# Tuning a nanobody against a bacterial response regulator

The target was a response regulator from Pseudomonadota, possibly a single domain of a larger protein.

Target sequence: MGMPSVRVMIVEDEPLIGAAMEMLVEDLGGQPLGPYMSLREGLAAAETETNIDCALLDCNLSREMSWPIADILAEKGVPFAFTSGKGAKDIEPRFAGRPVFTKPVDDSKLTQFILEHAPK

Starting nanobody (VHH): QVQLVESGGGLVQAGGSLRLSCAASGSISKIVAMGWYRQAPGKERELVAAILLFGSTKYADSVKGRFTISRDNAKNTVYLQMNSLKPEDTAVYYCNFLSVGVPGPDLERGNYWGKGTPVTVSS

Backbone model:
Amino acid sequence: MGMPSVRVMIVEDEPLIGAAMEMLVEDLGGQPLGPYMSLREGLAAAETETNIDCALLDCNLSREMSWPIADILAEKGVPFAFTSGKGAKDIEPRFAGRPVFTKPVDDSKLTQFILEHAPK
Amino acid sequence: QVQLVESGGGLVQAGGSLRLSCAASGSISKIVAMGWYRQAPGKERELVAAILLFGSTKYADSVKGRFTISRDNAKNTVYLQMNSLKPEDTAVYYCNFLSVGVPGPDLERGNYWGKGTPVTVSS
Repeated sequence: MGMPSVRVMIVEDEPLIGAAMEMLVEDLGGQPLGPYMSLREGLAAAETETNIDCALLDCNLSREMSWPIADILAEKGVPFAFTSGKGAKDIEPRFAGRPVFTKPVDDSKLTQFILEHAPK
Repeated sequence: QVQLVESGGGLVQAGGSLRLSCAASGSISKIVAMGWYRQAPGKERELVAAILLFGSTKYADSVKGRFTISRDNAKNTVYLQMNSLKPEDTAVYYCNFLSVGVPGPDLERGNYWGKGTPVTVSS
């Protein structure tokens, strides 16, 4: 076991997309948390997980918006980015300035975000 | 119009093997992930196996050690080798490709699905 790895929370309801993000995190030497595939699962994880270094949040989880998950992460000071099938048009104004990636997301953009938040 | 075409399904005795193939009917730009799902009668569709562009793989616990996903980069084709088949593996199998760099707003958004290939494993 080497140095502590980046702990990346993933909330994504499409299994292949979630698996691809999980495997990317693992390939970078990080620890994926999730993927969590529903608002309820994501809320529970955001409440209970400790030491989340960053998060990737799907905006729309089967017709439910991930905004309440984002609120918990913001309160905890956890950096996060949204992923979206339709781009940034419908992001709640209180999350203006958070990164938004269009799905499926390019590995290079995800990698840059994850490594930016790796523990020192 | 890009379509994914699965082949290799069919009827097989328990303990037997099948190899599924899935290829695109047209050009797909940068493919970042390919996967196989299955859906048995009366059950939800589940991810069976996934492979990333550079070869990392993931499997459902129920198929680990028996199924192998692979790809041919030159042909943009994904395969699923299914060994030691059980009646519980009976399902319609679907391939799914994810790509980035598809130009413009597209309802598919670089997420392509096949029509499915049925697999039946008899005892």

The site combined a helix running from target Pro15 to Asp27, the preceding Glu14, and a neighboring stretch from Thr102 to Asp107. Hydrophobic side chains such as Leu16, Ile17, Met23 and Pro104 lay among acidic ones.

All structures and outcomes here came from computer prediction, and none from the bench. Each step mutated the parent sequence, meaning the best design so far, and was compared with it. Nanobody residues are numbered sequentially, without an antibody numbering scheme.

## 1. K30R+S99D

In the nanobody's CDR1, Lys30 formed a salt bridge with target Asp106, while Ser99 in CDR3 grazed Pro104. The double mutant was predicted to bind much more tightly and became the parent sequence.

Arg30 paired with target Asp107 instead, and Asp99 stayed peripheral. Arginine's broad charged tip may have suited this acidic patch, though neither mutation was tested alone.

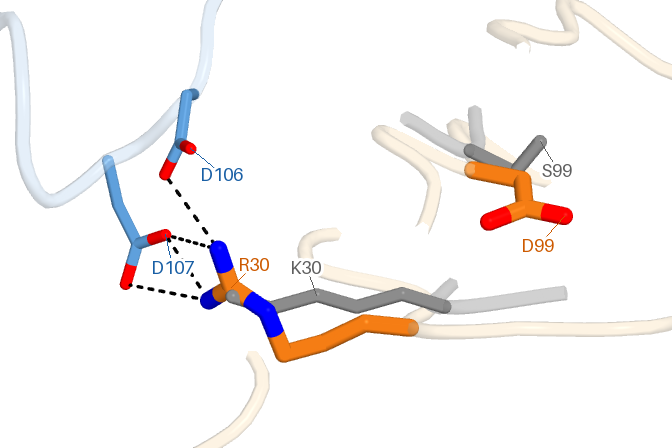
K30R+S99D near Asp106 and Asp107, with old side chains gray, new ones orange and target residues blue. The close-ups each come from a single predicted structure, whose polar contacts are dashed; some don't hold up in repeat predictions, and the text doesn't count them.

## 2. A50L

Ala50 in CDR2 lightly touched target Leu16, Ala19 and Met23. With leucine there, predicted binding was far weaker, and no reliable pose emerged. The space against the helix was probably too shallow for the larger side chain.

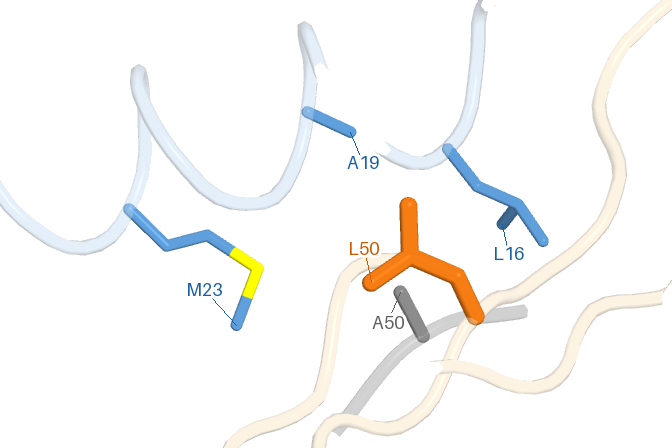
A50L beside target Leu16, Ala19 and Met23.

## 3. R109N+N111L

In CDR3, Arg109 rested on target Thr102 and Pro104 and hydrogen-bonded to the Pro104 backbone, close to the target's like-charged Lys109. Nanobody Asn111 hydrogen-bonded to Glu14. This pair was predicted to bind much more weakly.

Asn109 settled on target Ile17 and Lys103, and Leu111 on Glu14 and Ile17. Nanobody Tyr37 and Val100 gained contacts, but Leu98 came away from Leu16 and Pro104. That disrupted hydrophobic packing may have outweighed any relief of charge repulsion.

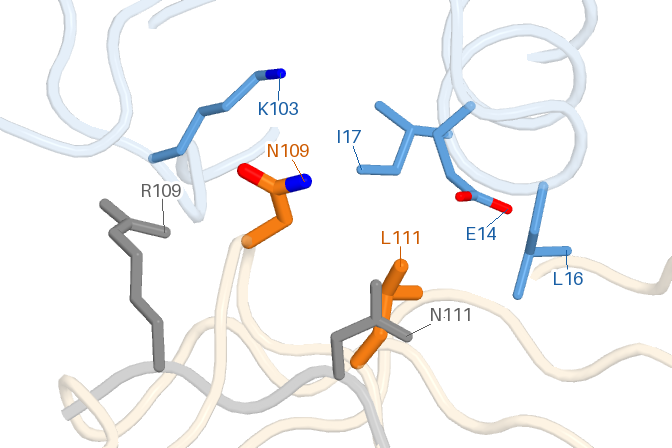
R109N+N111L near target Glu14, Leu16, Ile17 and Lys103, with the old binder overlaid on the new pose.

## 4. A50I

Isoleucine was next to replace Ala50, at the edge of target Leu16, Ala19 and Met23. It too was predicted to bind far more weakly, with no dependable pose. Two differently branched side chains giving the same result suggested a limit on size.

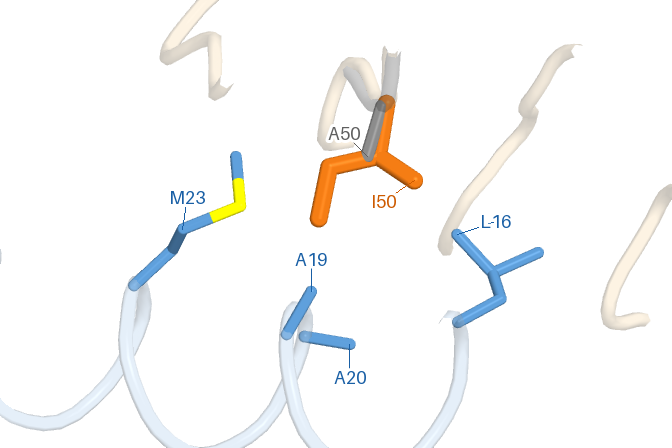
A50I overlaid on the earlier pose, beside target Leu16, Ala19, Ala20 and Met23.

## 5. G35E+S56N

Gly35 in CDR1 just reached target Leu16, and Ser56 in CDR2 hydrogen-bonded to Asp27. Predicted binding fell sharply, and the complex could not be placed with confidence. Crowding a charged glutamate against hydrophobic Leu16 was a plausible cause, but the asparagine may have contributed.

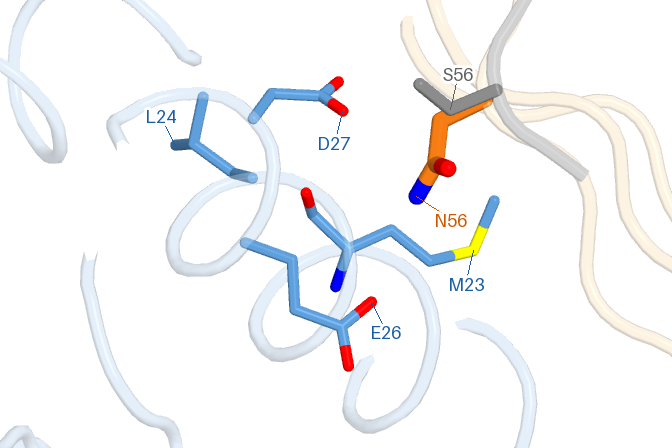
S56N overlaid on the earlier pose, near target Met23, Leu24, Glu26 and Asp27.

## 6. I51R+G110A

Ile51 in CDR2 brushed target Met23, and Gly110 in CDR3 brushed Pro104. The variant was expected to bind much more weakly and had no trustworthy pose. Such faint contacts did not explain the loss; either mutation might have disturbed the nanobody's own structure.

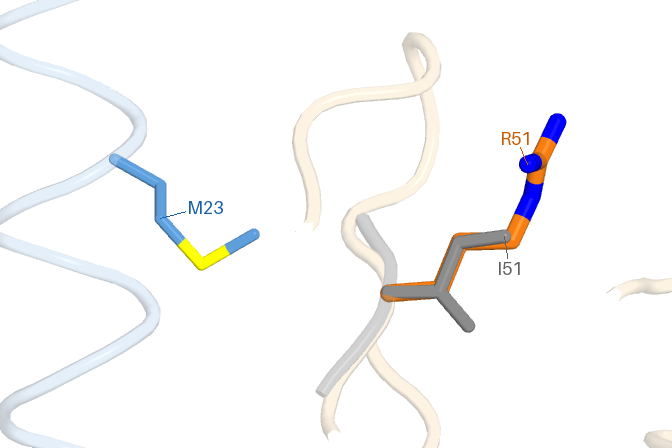
I51R overlaid on the earlier pose, near target Met23.

## 7. L52F+N96I

Leu52 in CDR2 lay against target Ala20 and Met23, and Asn96 in CDR3 against Leu16. Together, the mutations were predicted to weaken binding greatly.

Phe52 also reached Ala19, and Ile96 remained on Leu16. However, nanobody Ser56 lost its hydrogen bond to Asp27, and Lys58 stopped packing against Glu22 and Met23. The ring may have pushed CDR2 off the helix, although an effect of Ile96 could not be excluded.

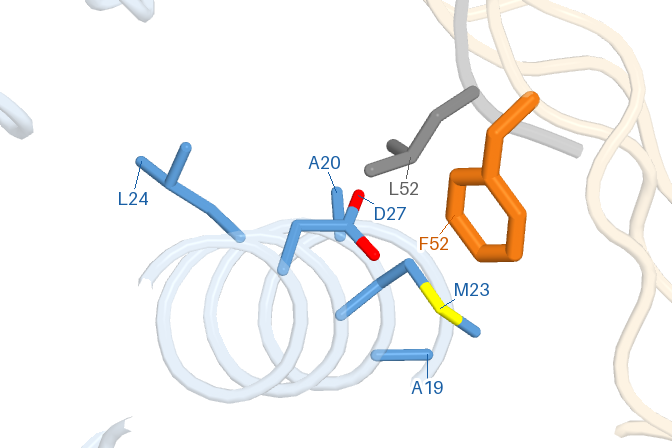
L52F among target Ala19, Ala20, Met23, Leu24 and Asp27.

## 8. L98I+N111R

Leu98 in CDR3 spanned target Leu16, Ile17 and Pro104, while Asn111 hydrogen-bonded to Glu14. The result was predicted to bind more weakly.

Ile98 held Leu16 and Ile17 but missed Pro104, and Arg111 found no stable partner despite the acidic surface. Isoleucine branches closer to the backbone than leucine, which may have spoiled the fit, though either mutation could have been responsible.

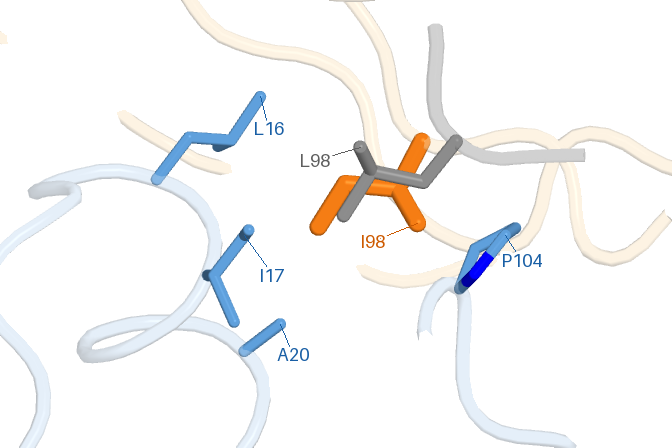
L98I near target Leu16, Ile17, Ala20 and Pro104.

## 9. L52G

This mutation removed the Leu52 side chain that sat on target Ala20 and Met23. The nanobody was predicted to bind more tightly, so Gly52 joined Arg30 and Asp99 in the parent sequence.

Glycine hardly touched Met23, but other nanobody residues made new contacts: Ala33 with target Ala20, Leu53 with Asp107, and Phe54 with Asp27. Less bulk, or a more flexible backbone, probably let the loops settle closer. Asn111 lost its hydrogen bond to Glu14, apparently an affordable cost.

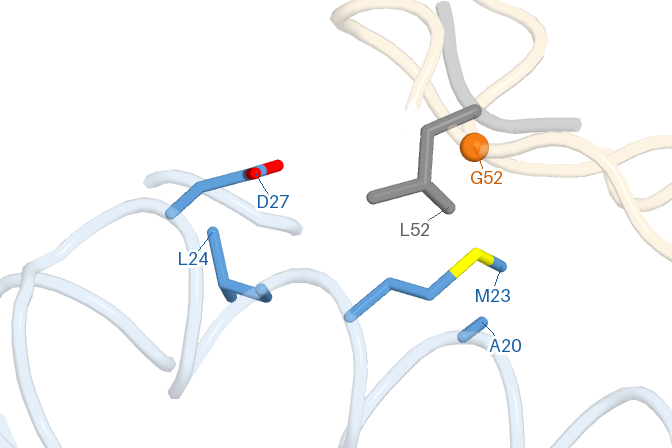
L52G near target Ala20, Met23, Leu24 and Asp27.

## 10. L98R

Arginine replaced the nanobody's Leu98, which still bridged target Leu16, Ile17 and Pro104. Weaker binding was predicted.

Arg98 gained a salt bridge to Glu14 and kept Leu16 and Ile17, but gave up Pro104. Nanobody Val32, Ala33 and Val100 also lost their packing on Asp107, Ala20 and Pro104, respectively. The new charge pair seemingly could not repay the looser fit.

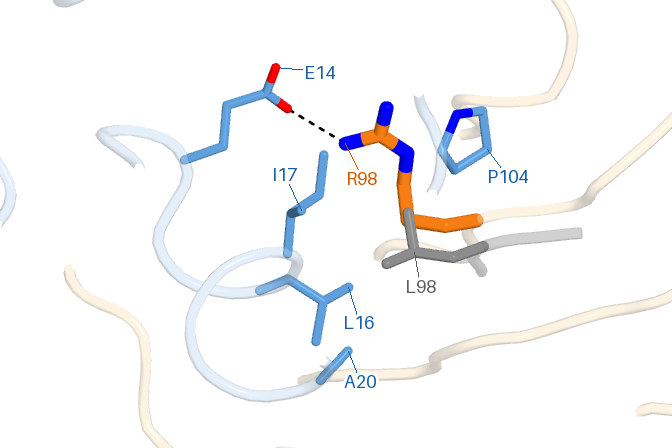
L98R among target Glu14, Leu16, Ile17, Ala20 and Pro104.

## 11. L98F+V100Y

Aromatic rings replaced Leu98, on target Leu16, Ile17 and Pro104, and its CDR3 neighbor Val100, on Pro104, Val105 and Asp106. This variant was predicted to bind far more weakly.

Phe98 retained Leu16 and Ile17, and Tyr100 lay on Val105 and Asp107, so neither covered Pro104. Nanobody Val32 and Leu53 left Asp107, and Ala33 left Ala20. One or both rings probably propped the interface open.

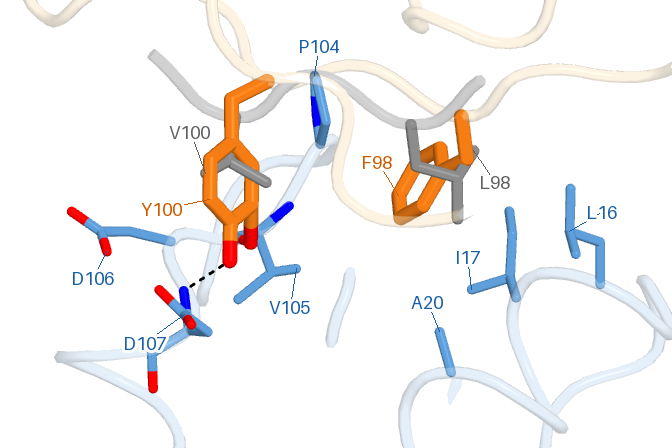
L98F+V100Y near target Leu16, Ile17, Ala20 and Pro104 through Asp107.

## 12. S56P

Nanobody Ser56 touched target Met23 and hydrogen-bonded to Asp27. Proline left predicted binding about the same, and the parent sequence was kept.

Pro56 packed against both residues, while nanobody Asn111 regained its hydrogen bond to Glu14. Serine's hydrogen bond therefore looked replaceable.

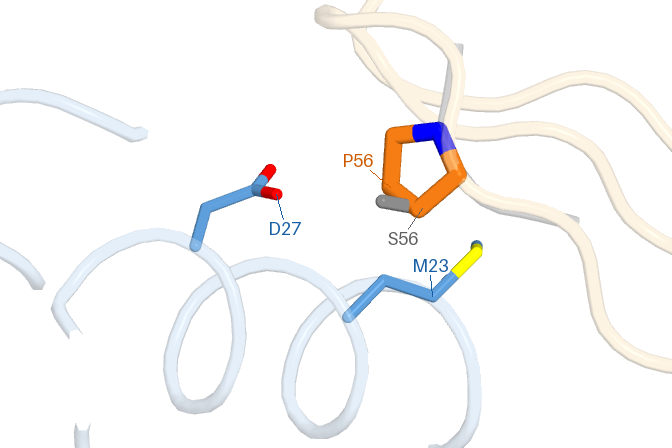
S56P beside target Met23 and Asp27.

## 13. G52V+L98F

Nanobody Gly52 skimmed target Met23, and Leu98 contacted Leu16, Ile17 and Pro104. Changing both brought a large drop in predicted binding.

Val52 pressed on Ala20 and Met23, and Phe98 again missed Pro104. Nanobody Val32, Ala33 and Leu53 lost the same contacts as in step 11. That pointed toward the shared Phe98, though renewed bulk at position 52 may also have mattered.

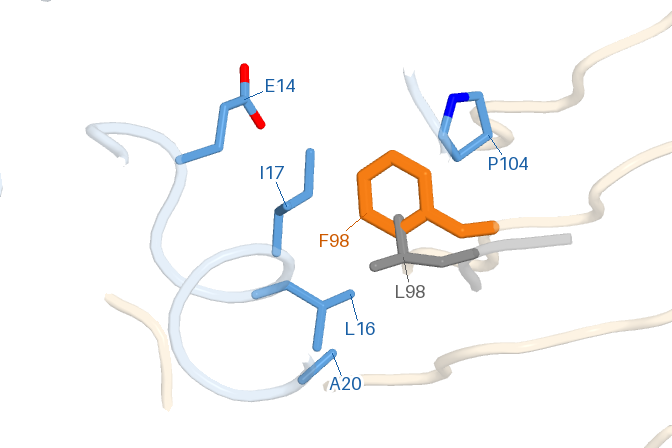
L98F near target Glu14, Leu16, Ile17, Ala20 and Pro104.

## 14. V100I+N111S

Nanobody Val100 covered target Pro104, Val105 and Asp106, whereas Asn111 now only grazed Glu14 and Ile17. The pair was predicted to bind about as tightly as the parent sequence and was not carried forward.

Ile100 kept Pro104 and Asp106, Ser111 brushed Pro104, and nanobody Arg109 gained a hydrogen bond to the Pro104 backbone. These modest substitutions appeared to preserve the important packing.

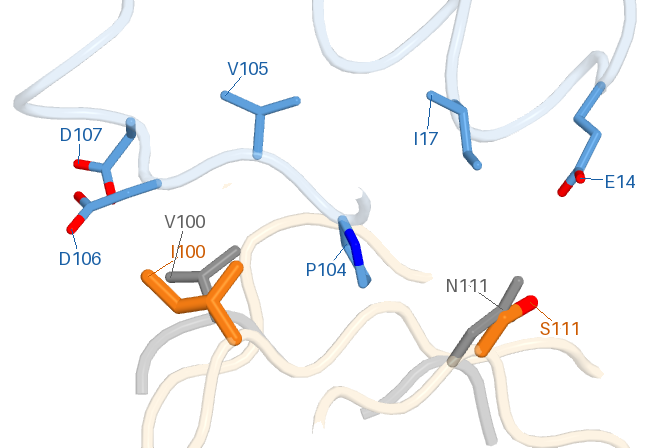
V100I+N111S near target Glu14, Ile17 and Pro104 through Asp107.

## 15. N96W

Nanobody Asn96 sat against target Leu16. The tryptophan variant was predicted to bind much more weakly, and no convincing pose was found. With several nanobody side chains already surrounding Leu16, there was probably no room for so large a ring.

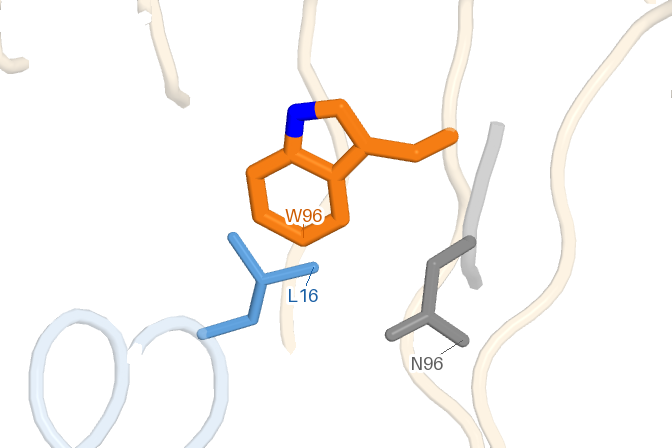
N96W beside target Leu16.

## 16. L107F

The nanobody's Leu107, in CDR3, made only glancing contact with target Thr102. Phenylalanine made no appreciable difference to predicted binding and was not retained.

Phe107 reached target Gly85, while nanobody Val100 lost Val105. These peripheral changes may have offset each other.

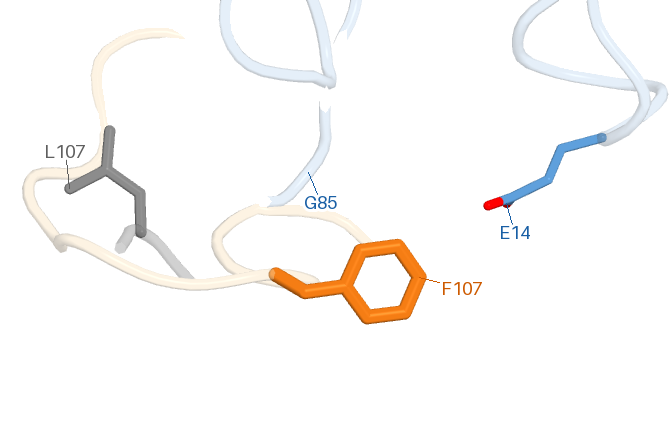
L107F near target Glu14 and Gly85, with the old binder overlaid on the new pose.

## What this target wants from a binder

The best design carried K30R+L52G+S99D. It had a confidently modelled interface and was predicted to bind far more tightly than the starting nanobody.

Final sequence: QVQLVESGGGLVQAGGSLRLSCAASGSISRIVAMGWYRQAPGKERELVAAIGLFGSTKYADSVKGRFTISRDNAKNTVYLQMNSLKPEDTAVYYCNFLDVGVPGPDLERGNYWGKGTPVTVSS

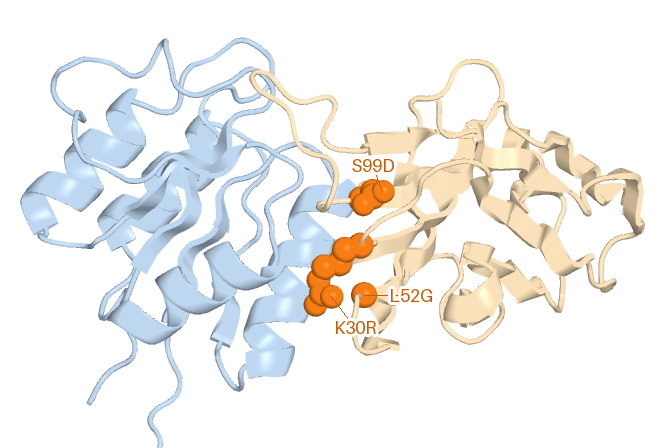
The final complex, with the target pale blue, the nanobody pale orange and side chains differing from the start as orange spheres.

The predictions favored a close hydrophobic fit around target Leu16, supplied by nanobody Ala33, Tyr37, Leu47, Asn96 and Leu98, with Tyr37 also hydrogen-bonding to its backbone. Leucine suited position 98 best, as every replacement lost Pro104. Valine or isoleucine at position 100 covered that proline too.

Around this center, the favored design met target acids with positive charges: Arg30 paired with Asp107, and Lys58 with Glu22 and Glu26. Facing the helix, the predictions preferred small residues, alanine at 50 and glycine at 52, which seemed to leave room for Phe54 to reach Asp27. Nanobody positions 56, 107 and 111 tolerated some variation.

The predictions argued against extra bulk at nanobody positions 50, 52 and 96 and, less certainly, against a charge at 35 or rings at 98 and 100. Above all, they disfavored gaining a local contact at the expense of packing on target Leu16, Ala20 and Pro104.